# Reshaping a minibinder against the CapF C-terminal domain

The starting design is a 73-residue minibinder that lays its β-strands against those of its target, a bacterial capsular polysaccharide assembling protein CapF C-terminal domain-containing protein.

Starting design: MDDDEEFREAGPDGSVRAPLGPANLFLPREPKDDGTSRYLAIRRRRDEDGRERLSVFPFEARRDDALRILREF

Target: MRVKVEKVVVHADARGRVFEPLAGAELGRFRNVHAVLTEPGAVRGNHYHERGTEVLAVEGPMQVRVREEGVVRDYEVPTGEVWRFTFPPGVAHAMKNVGSQAAWMVGFNTEEHDRAAPDVRPARLLEPDEAPSPGQSEESGNR

Predicted complex (target, then binder):
Amino acid sequence: MRVKVEKVVVHADARGRVFEPLAGAELGRFRNVHAVLTEPGAVRGNHYHERGTEVLAVEGPMQVRVREEGVVRDYEVPTGEVWRFTFPPGVAHAMKNVGSQAAWMVGFNTEEHDRAAPDVRPARLLEPDEAPSPGQSEESGNR
Amino acid sequence: MDDDEEFREAGPDGSVRAPLGPANLFLPREPKDDGTSRYLAIRRRRDEDGRERLSVFPFEARRDDALRILREF
């Protein structure tokens, strides 16, 4: 499986938690960054990229499901940890907050973002929880 | 940190997207009743060896403090 899954070192102090999801040598590969604060029960992704590679830093508790060439795998990022996932082109992925608190995800992409022709194709892997999850929307657009 | 960096507010789907630049501060939600919000700061900087590093710092603060925290991060 071409998906990479790696734990990220997290430094914690009284102000919060700091982590470095990309090595300095990798920075030149990426054109953009996106971030989303995901509410309990919400799902993001449900797609694959046709051209680009995404590195996604995921704060737990988060379920991550991937599918490559018909093979499905599940990962669970524990509370208090940050893992990074490398999704090459053609790897379908979805992320669901399975905890009781909102959690961050930060993604880095090798392709420039084009709103008129996004580098995504749909792939349904996970379903969000039903209401009454506050502030959640069943539509996540092109994410 | 360059003082000309901007807040990046969330779009309708709750996500924020930006070019990978020297610093970003993301605000995905409206404040809580006590005026605090959850932010995400991203900083690129050179360390003492000249190597480039990218740090990510999720934090919770009042809006007036968030810019100061970003600058000090």
């Amino acid at each position: 499986m071409r998906v990479k899954v790696e734990k990220v070192v997290v430094h914690a102090d009284a102000r919060g938690r700091v982590f470095e999801p990309l090595a300095g040598a990798e920075l030149g590969r990426f054109r953009n960054v996106h971030a989303v604060l995901t509410e309990p029960g919400a799902v993001r992704g449900n797609h694959y990229h046709e051209r680009g590679t995404e590195v996604l830093a995921v704060e737990g508790p988060m379920q991550v499901r991937v599918r490559e060439e018909g093979v499905v795998r599940d990962y669970e990022v524990p509370t208090g940890e940050v893992w990074r996932f490398t999704f090459p082109p053609g790897v379908a992925h979805a992320m669901k907050n399975v905890g009781s608190q909102a959690a961050w995800m930060v993604g880095f992409n090798t392709e420039e973002h084009d709103r008129a022709a996004p580098d995504v194709r749909p792939a349904r892997l996970l379903e969000p929880d039903e209401a009454p999850s506050p502030g959640q929307s069943e539509e996540s657009g092109n994410r | 940190m360059d003082d000309d960096e901007e807040f990046r507010e969330a779009g309708p789907d709750g996500s924020v997207r930006a070019p990978l630049g020297p610093a970003n501060l993301f605000l995905p939600r409206e404040p809580k009743d006590d005026g605090t919000s959850r932010y995400l700061a991203i900083r690129r900087r050179r360390d003492e060896d000249g190597r480039e590093r990218l740090s990510v710092f999720p934090f919770e603060a009042r809006r007036d403090d968030a810019l100061r925290i970003l600058r000090e991060f």

The binder's first strand pairs with target V33 and A35 through backbone hydrogen bonds, and its fourth strand pairs with target F19. Its side chains cover a largely hydrophobic surface that includes target L37, W104, V106 and F108.

Structures and outcomes are computed, not measured: binding changes reflect how a structure prediction model rates each interface. Every mutant is made from, and compared with, the best design so far, called the incumbent. Substitutions always refer to the binder.

## L20E + F73V

Binder loop residue L20 nestles among target F30, N32, V33 and F108 and bonds to the backbone of target R31. Binder F73 touches target V18. Is the prediction for L20E + F73V a gain, a loss or no change?

A loss, so the starting design stays. Binder E20 finds no stable partner, and V73 only grazes target R15. A charge probably suits the leucine's greasy site poorly, though shrinking F73 may also contribute.

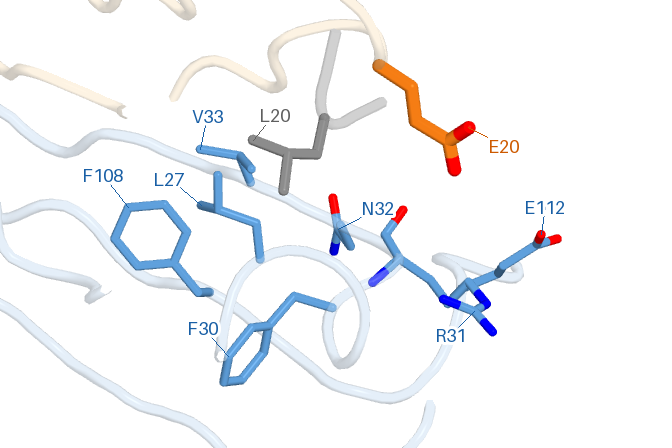
L20E near target F30, V33 and F108, with the old side chain gray, the new one orange and target residues blue. Throughout, dashed lines are the polar contacts of just the one model drawn; the discussion ignores those that don't recur across predictions.

## A10L + S15T + P58T

Binder A10, in a loop, has no lasting contact, while S15 meets target V36 and P58 meets target F19 and W104. In which direction, if any, does A10L + S15T + P58T move predicted binding?

Upward, and this mutant becomes the incumbent. Binder L10 reaches target L37 and W104, T15 keeps its partner, and G14 now pairs with target L37. Binder T58 hydrogen-bonds to target E59 and the backbone of target R17. Unlike proline, threonine offers both a hydroxyl and a backbone NH. Longer strand pairing and added hydrophobic cover could both help.

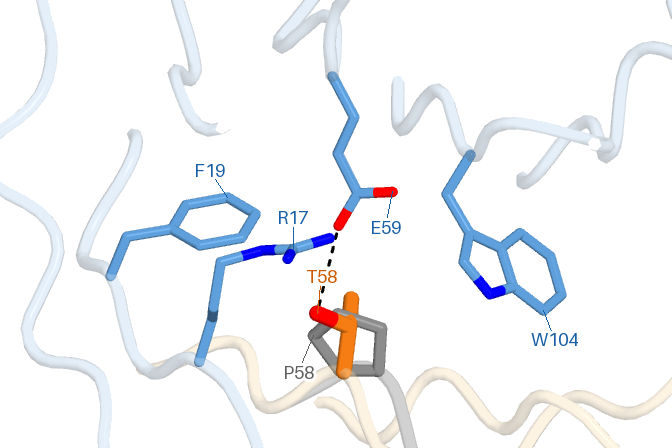
P58T beside target R17, F19, E59 and W104.

## D13Q + V56Y

Binder loop residue D13 has a backbone hydrogen bond with target R44. On the fourth strand, V56 sits against target F19 and P21. Is D13Q + V56Y expected to enhance binding?

No, predicted binding falls sharply. Binder Q13 keeps the bond, and Y56 extends to target V106 and F108, but binder L54 loses target P21 and F108. The large ring may crowd its neighbor out of place.

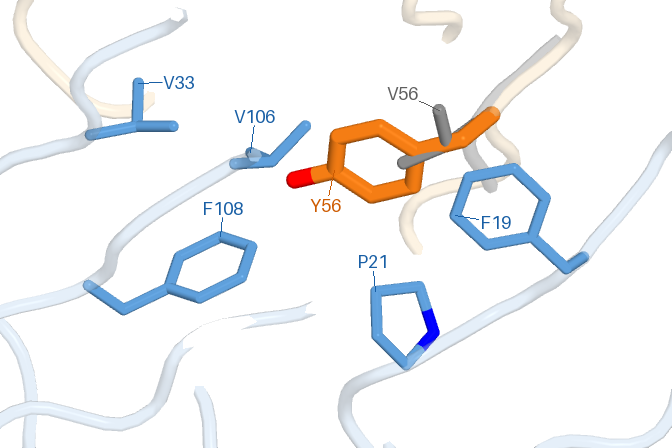
V56Y among target F19, P21, V106 and F108.

## T15I + R17D + T58V

Binder T15 touches target V36, binder R17 meets target N32, H34 and H113, and T58 hydrogen-bonds to target E59. Should T15I + R17D + T58V be expected to keep, gain or lose binding?

It is predicted to keep it, and the incumbent stays. The first-strand replacements retain their partners. Binder V58 gives up the bond to target E59 but preserves strand pairing, suggesting that the hydroxyl is dispensable.

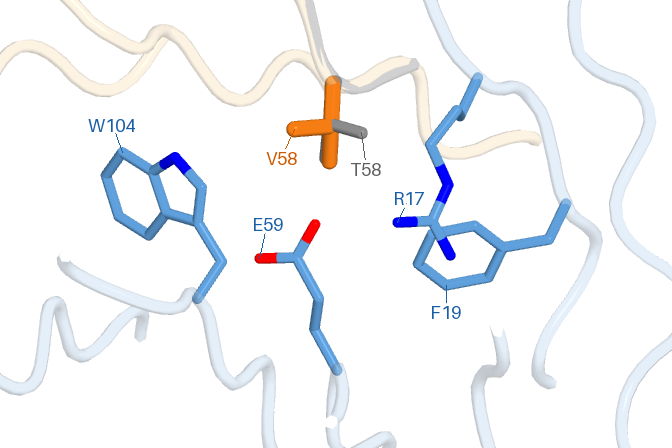
T58V beside target R17, E59 and W104.

## F26P + L27I + L40Y

Binder F26, on the second strand, touches target A35, and L40, on the third, covers target W104 and V106. Binder L27 has no regular partner. Is F26P + L27I + L40Y cause for worry?

Yes, binding is predicted to worsen. Binder Y40 adds a hydrogen bond to target E59, P26 shifts to target W104, and I27 stays unengaged, while binder T15 and P28 lose contacts. Proline may distort the strand, although its effect is not isolated.

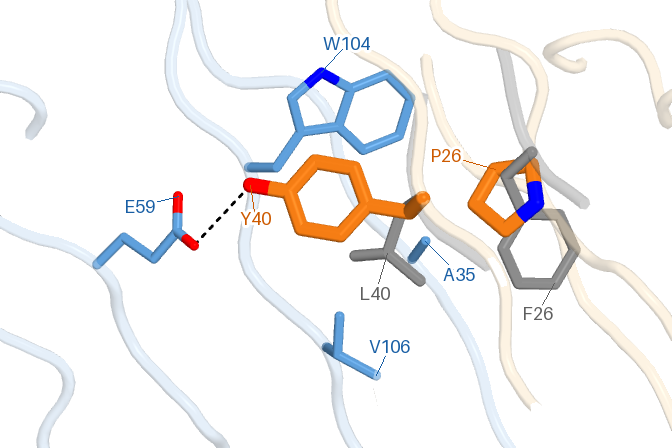
L40Y and F26P with target A35, E59, W104 and V106.

## V16T + E52D

Binder V16 pairs with the backbone of target A35, and E52 leans on target L27. What does V16T + E52D do to predicted affinity?

It leaves it about the same, and neither substitution is kept. Binder T16 preserves the pairing, as befits another β-branched residue. The shorter D52 only brushes target G24 and L27, so that contact seems to matter little.

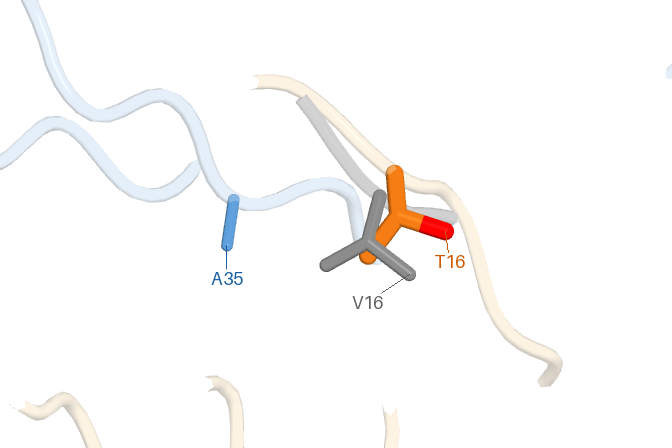
V16T opposite target A35.

## L10K + L54R

Binder L10 covers target L37 and W104, while L54, on the fourth strand, fits among target P21, L27 and F108. Gain, loss or no change from L10K + L54R?

A predicted loss. Binder K10 disengages, R54 retains only target L27, and G14 loses its strand pairing. Both substitutions bring charge to hydrophobic patches, a likely cost at either site.

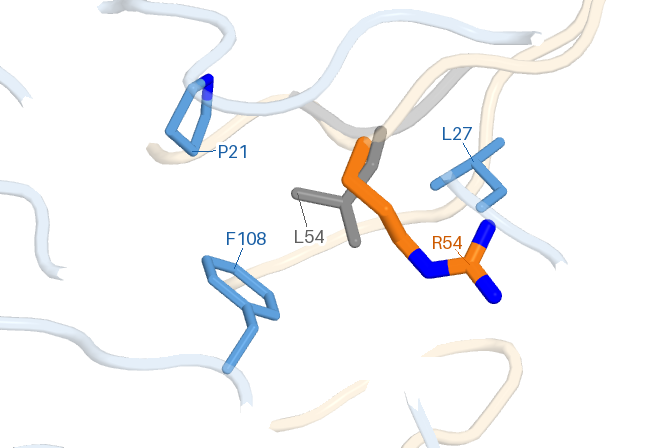
L54R near target P21, L27 and F108.

## R17M + L40V

Binder R17 hydrogen-bonds to target N32 and lies along target H34 and H113. Binder L40 touches target W104 and V106. Which way, if any, does R17M + L40V shift modelled binding?

Neither way appreciably, so the incumbent stands. Binder M17 loses the hydrogen bond but stays against the histidines, and V40 reaches only target W104. The lost interactions appear expendable, or are offset by new contacts from binder V16 and N24.

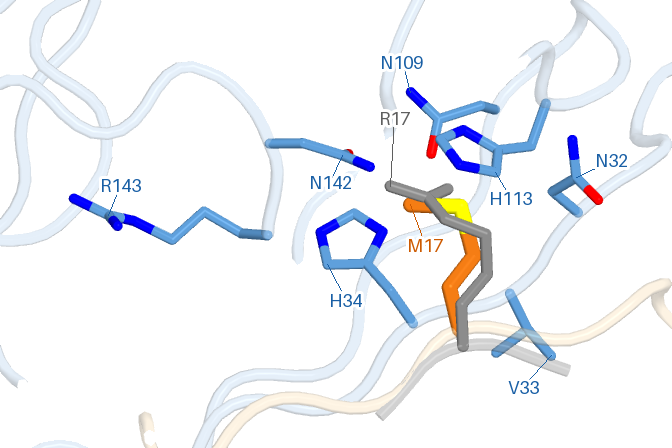
R17M beside target N32, H34 and H113.

## R53L + V56Y + E60A

Along the binder's fourth strand, R53 forms a salt bridge with target E20, V56 meets target F19 and P21, and E60 skims target R15. Does R53L + V56Y + E60A enhance predicted binding?

No, it greatly reduces it. Binder L53 touches target E20 without the charge pairing, and A60 has no firm contact. Binder Y56 again reaches target V106 and F108 as L54 loses target P21. Tyrosine at 56 is common to this large loss and the earlier one, making it the chief suspect.

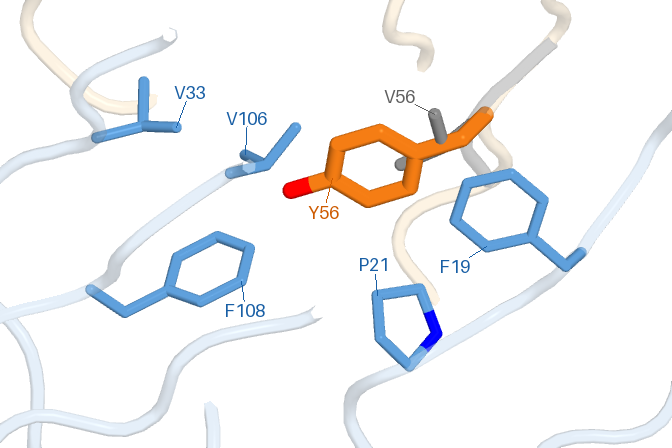
V56Y with target F19, P21, V106 and F108.

## L54F + F59E

Binder L54 sits among target P21, L27 and F108, while F59 hardly reaches target R15 and G16. Is L54F + F59E expected to keep, gain or lose binding?

It is expected to lose binding. Binder F54 retains the leucine's partners, and binder E59 settles against target R15 and G16, which does not explain the drop. Indirect shifts might: binder E72 loses its salt bridge to target R15, and R38 approaches the like-charged target R17.

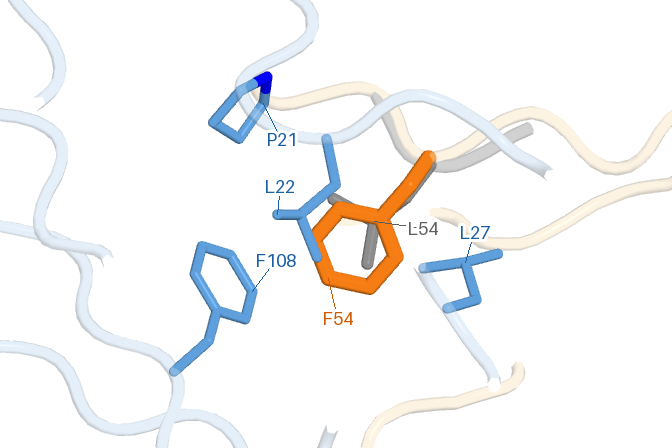
L54F among target P21, L22, L27 and F108.

## L10F + V56I + F57Q

Binder L10 touches target L37 and W104, V56 touches target F19 and P21, and F57 lies across target R15, G16 and V18. Should one fear for binding with L10F + V56I + F57Q?

Yes, it is predicted to weaken. Binder F10 shifts to target A35, V36 and L37, I56 adds target V106, and Q57 keeps only target V18. Losing the broad ring at 57 is a plausible cause, as is extra bulk at the other sites.

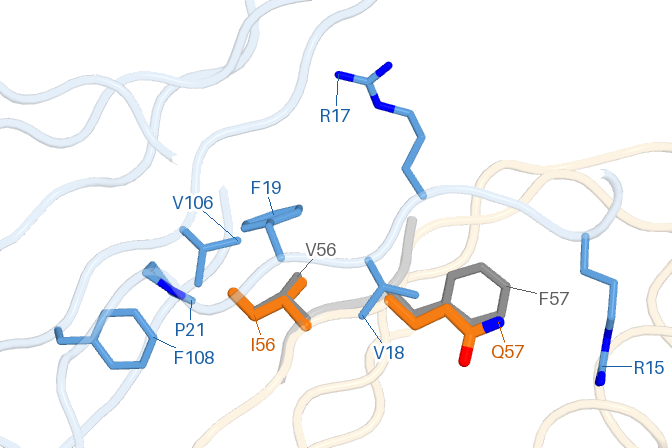
V56I and F57Q near target R15, V18, F19, P21 and V106.

## I42P + V56A + F59D

Binder I42, on the third strand, touches target V33. Binder V56 rests against target F19 and P21, and F59 grazes target R15 and G16. How does I42P + V56A + F59D affect computed affinity?

It lowers it steeply. The mutant cannot be placed reliably on the target, so its contacts are unknown. Proline may disrupt the sheet, and alanine may underfill the valine's site.

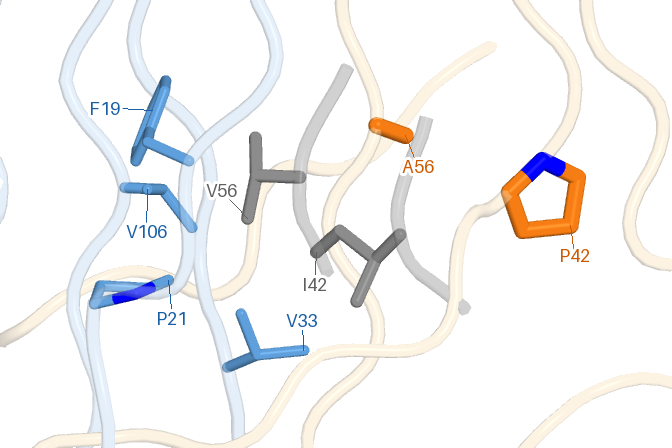
V56A and I42P near target F19, P21, V33 and V106, with the mutant laid onto the incumbent's pose.

## L54M + E72D

Binder L54 contacts target P21, L27 and F108, and E72, in the helix, forms a salt bridge with target R15. Does L54M + E72D bring a gain, a loss or no change?

Essentially no predicted change, and the incumbent remains. Binder M54 trades target P21 for L22, while D72 is left just within reach of target R15. Flexible, nonpolar methionine seems an adequate stand-in for leucine, and the salt bridge looks optional.

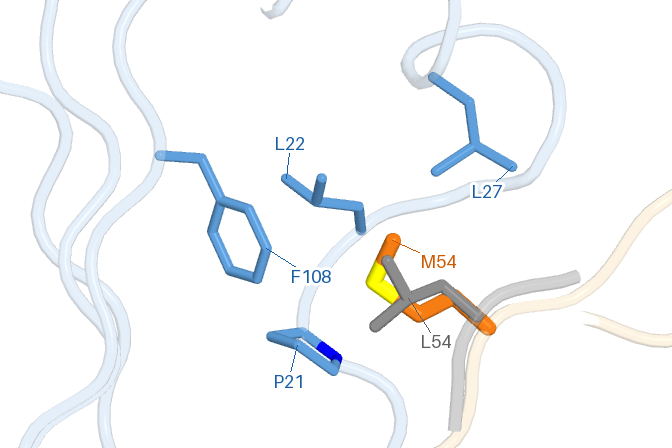
L54M among target P21, L22, L27 and F108.

## T15E + R17T + A18F

On the binder's first strand, T15 touches target V36, R17 meets target N32, H34 and H113, and A18 pairs with target V33. What direction, if any, does predicted binding take with T15E + R17T + A18F?

It holds about level, so nothing is carried forward. Binder E15 gains a salt bridge to target R44, both E15 and T17 hydrogen-bond to target H34, and F18 leans on target V33. The new polar bonds may merely repay the cost of shedding water.

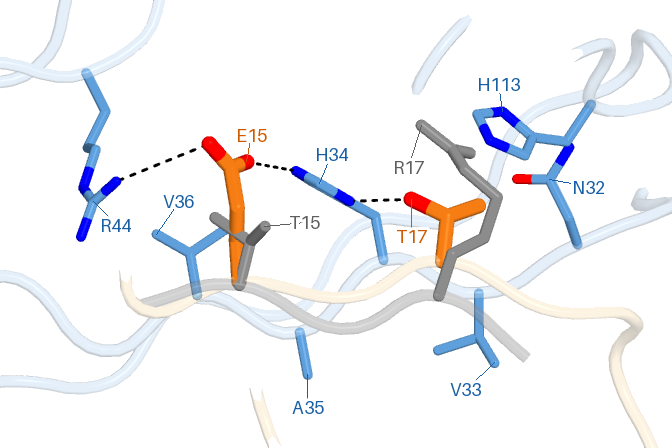
R17T and T15E with target N32, H34, V36 and R44.

## T15M + V16I + E52V

Binder T15 touches target V36, V16 pairs with target A35, and E52 touches target L27. Is T15M + V16I + E52V predicted to strengthen binding?

No, modelled binding is much the same, and the incumbent stays. Each position keeps its partner, and binder M15 adds target H34. The first strand probably relies on its backbone, leaving latitude in its side chains.

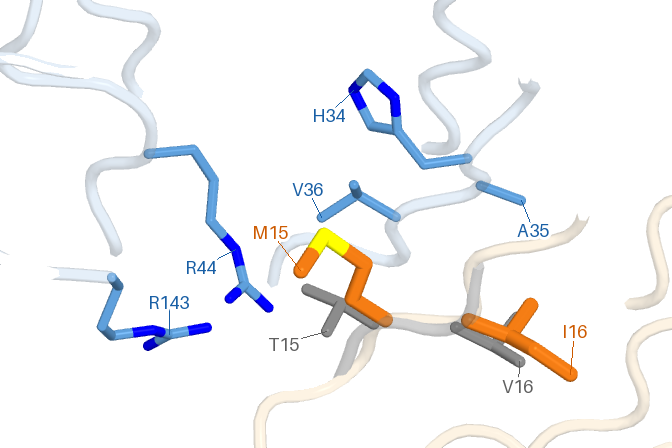
T15M and V16I beside target H34, A35 and V36.

## Y39V + S55V

Binder Y39, on the third strand, brushes target W104, and S55, on the fourth, hydrogen-bonds to target E20. Is Y39V + S55V likely to keep, gain or lose binding?

It is predicted to gain, and becomes the incumbent. Binder V39 still only brushes target W104, and V55 rests against target E20 without the bond. Elsewhere, binder F26 gains target V33 and R38 gains target W104, while some other contacts lapse. Valine favors β-strands, so a steadier sheet is one possible explanation.

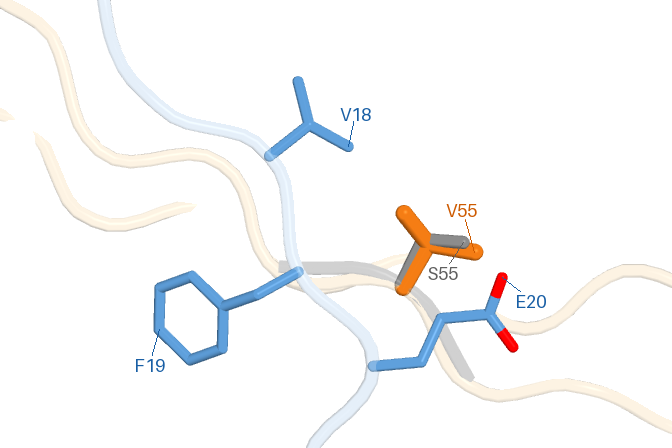
S55V beside target V18, F19 and E20.

## A18F + R29A + F57L

Binder A18 pairs with target V33, loop residue R29 has no consistent partner, and F57 covers target V18. Is there reason to worry about A18F + R29A + F57L?

Yes, binding is predicted to decline. Binder F18 adds side-chain contact with target V33 and A29 grazes target L37, but L57 scarcely reaches target R17 and V18. Since A18F appeared earlier in a neutral mutant, suspicion falls mainly on the missing ring at 57.

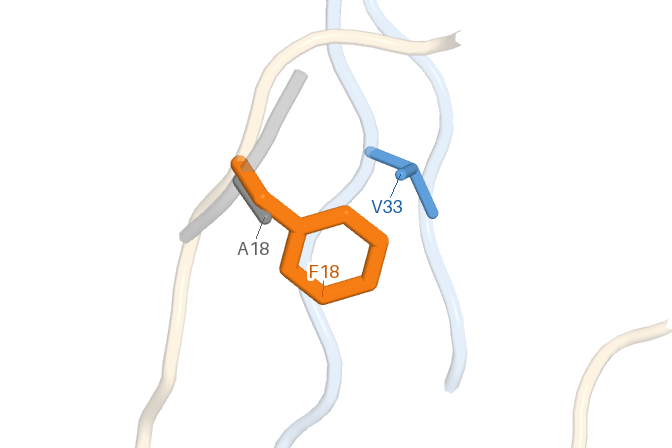
A18F opposite target V33.

## A23L + E30P + F73S

Binder A23, on the second strand, and E30, in a loop, make no sustained contact, whereas F73 lies against target R15 and V18. What does A23L + E30P + F73S do to predicted affinity?

It lowers it. Binder L23 and P30 remain unengaged, S73 only skims target R15, and T58 loses target E59. Removing the terminal ring likely costs hydrophobic contact, as it may have with F73V, though neither substitution is tested alone.

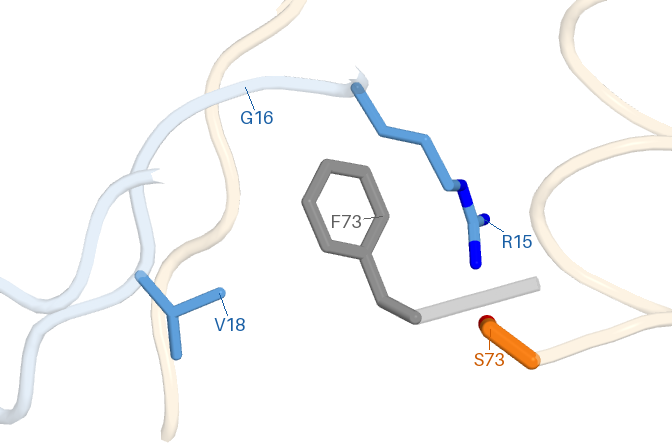
F73S near target R15, G16 and V18.

## A10L + S15T + Y39V + S55V + P58T

These substitutions make up the best design overall, which has a confidently modelled interface and is predicted to bind far better than the start.

Final design: MDDDEEFRELGPDGTVRAPLGPANLFLPREPKDDGTSRVLAIRRRRDEDGRERLVVFTFEARRDDALRILREF

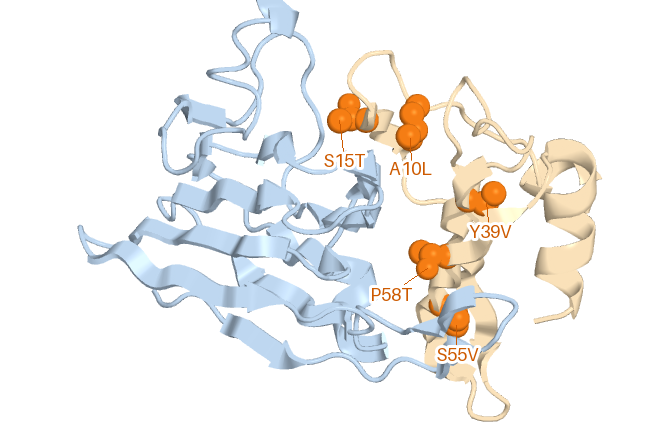
The final complex, with the target pale blue, the binder pale orange and side chains that differ from the start as orange spheres.

## What this target wants

The predictions favor backbone pairing along both target strands: binder 14, 16 and 18 with target L37, A35 and V33, and binder 56 and 58 with target F19 and R17. Threonine or valine suits binder 58, and valines at 39 and 55 are favored as a pair. Binder positions 15 to 18 tolerate varied side chains, and extra polar bonds there bring no clear benefit.

Because substitutions come in groups, individual preferences are inferences. They point to leucine at binder 10 and 20, leucine or methionine at 54, a compact valine at 56, and phenylalanine at 57 and 73 over target V18. The predictions disfavor charge at binder 10, 20 or 54, proline at strand positions 26 and 42, and especially tyrosine at 56, even though it touches more of the target.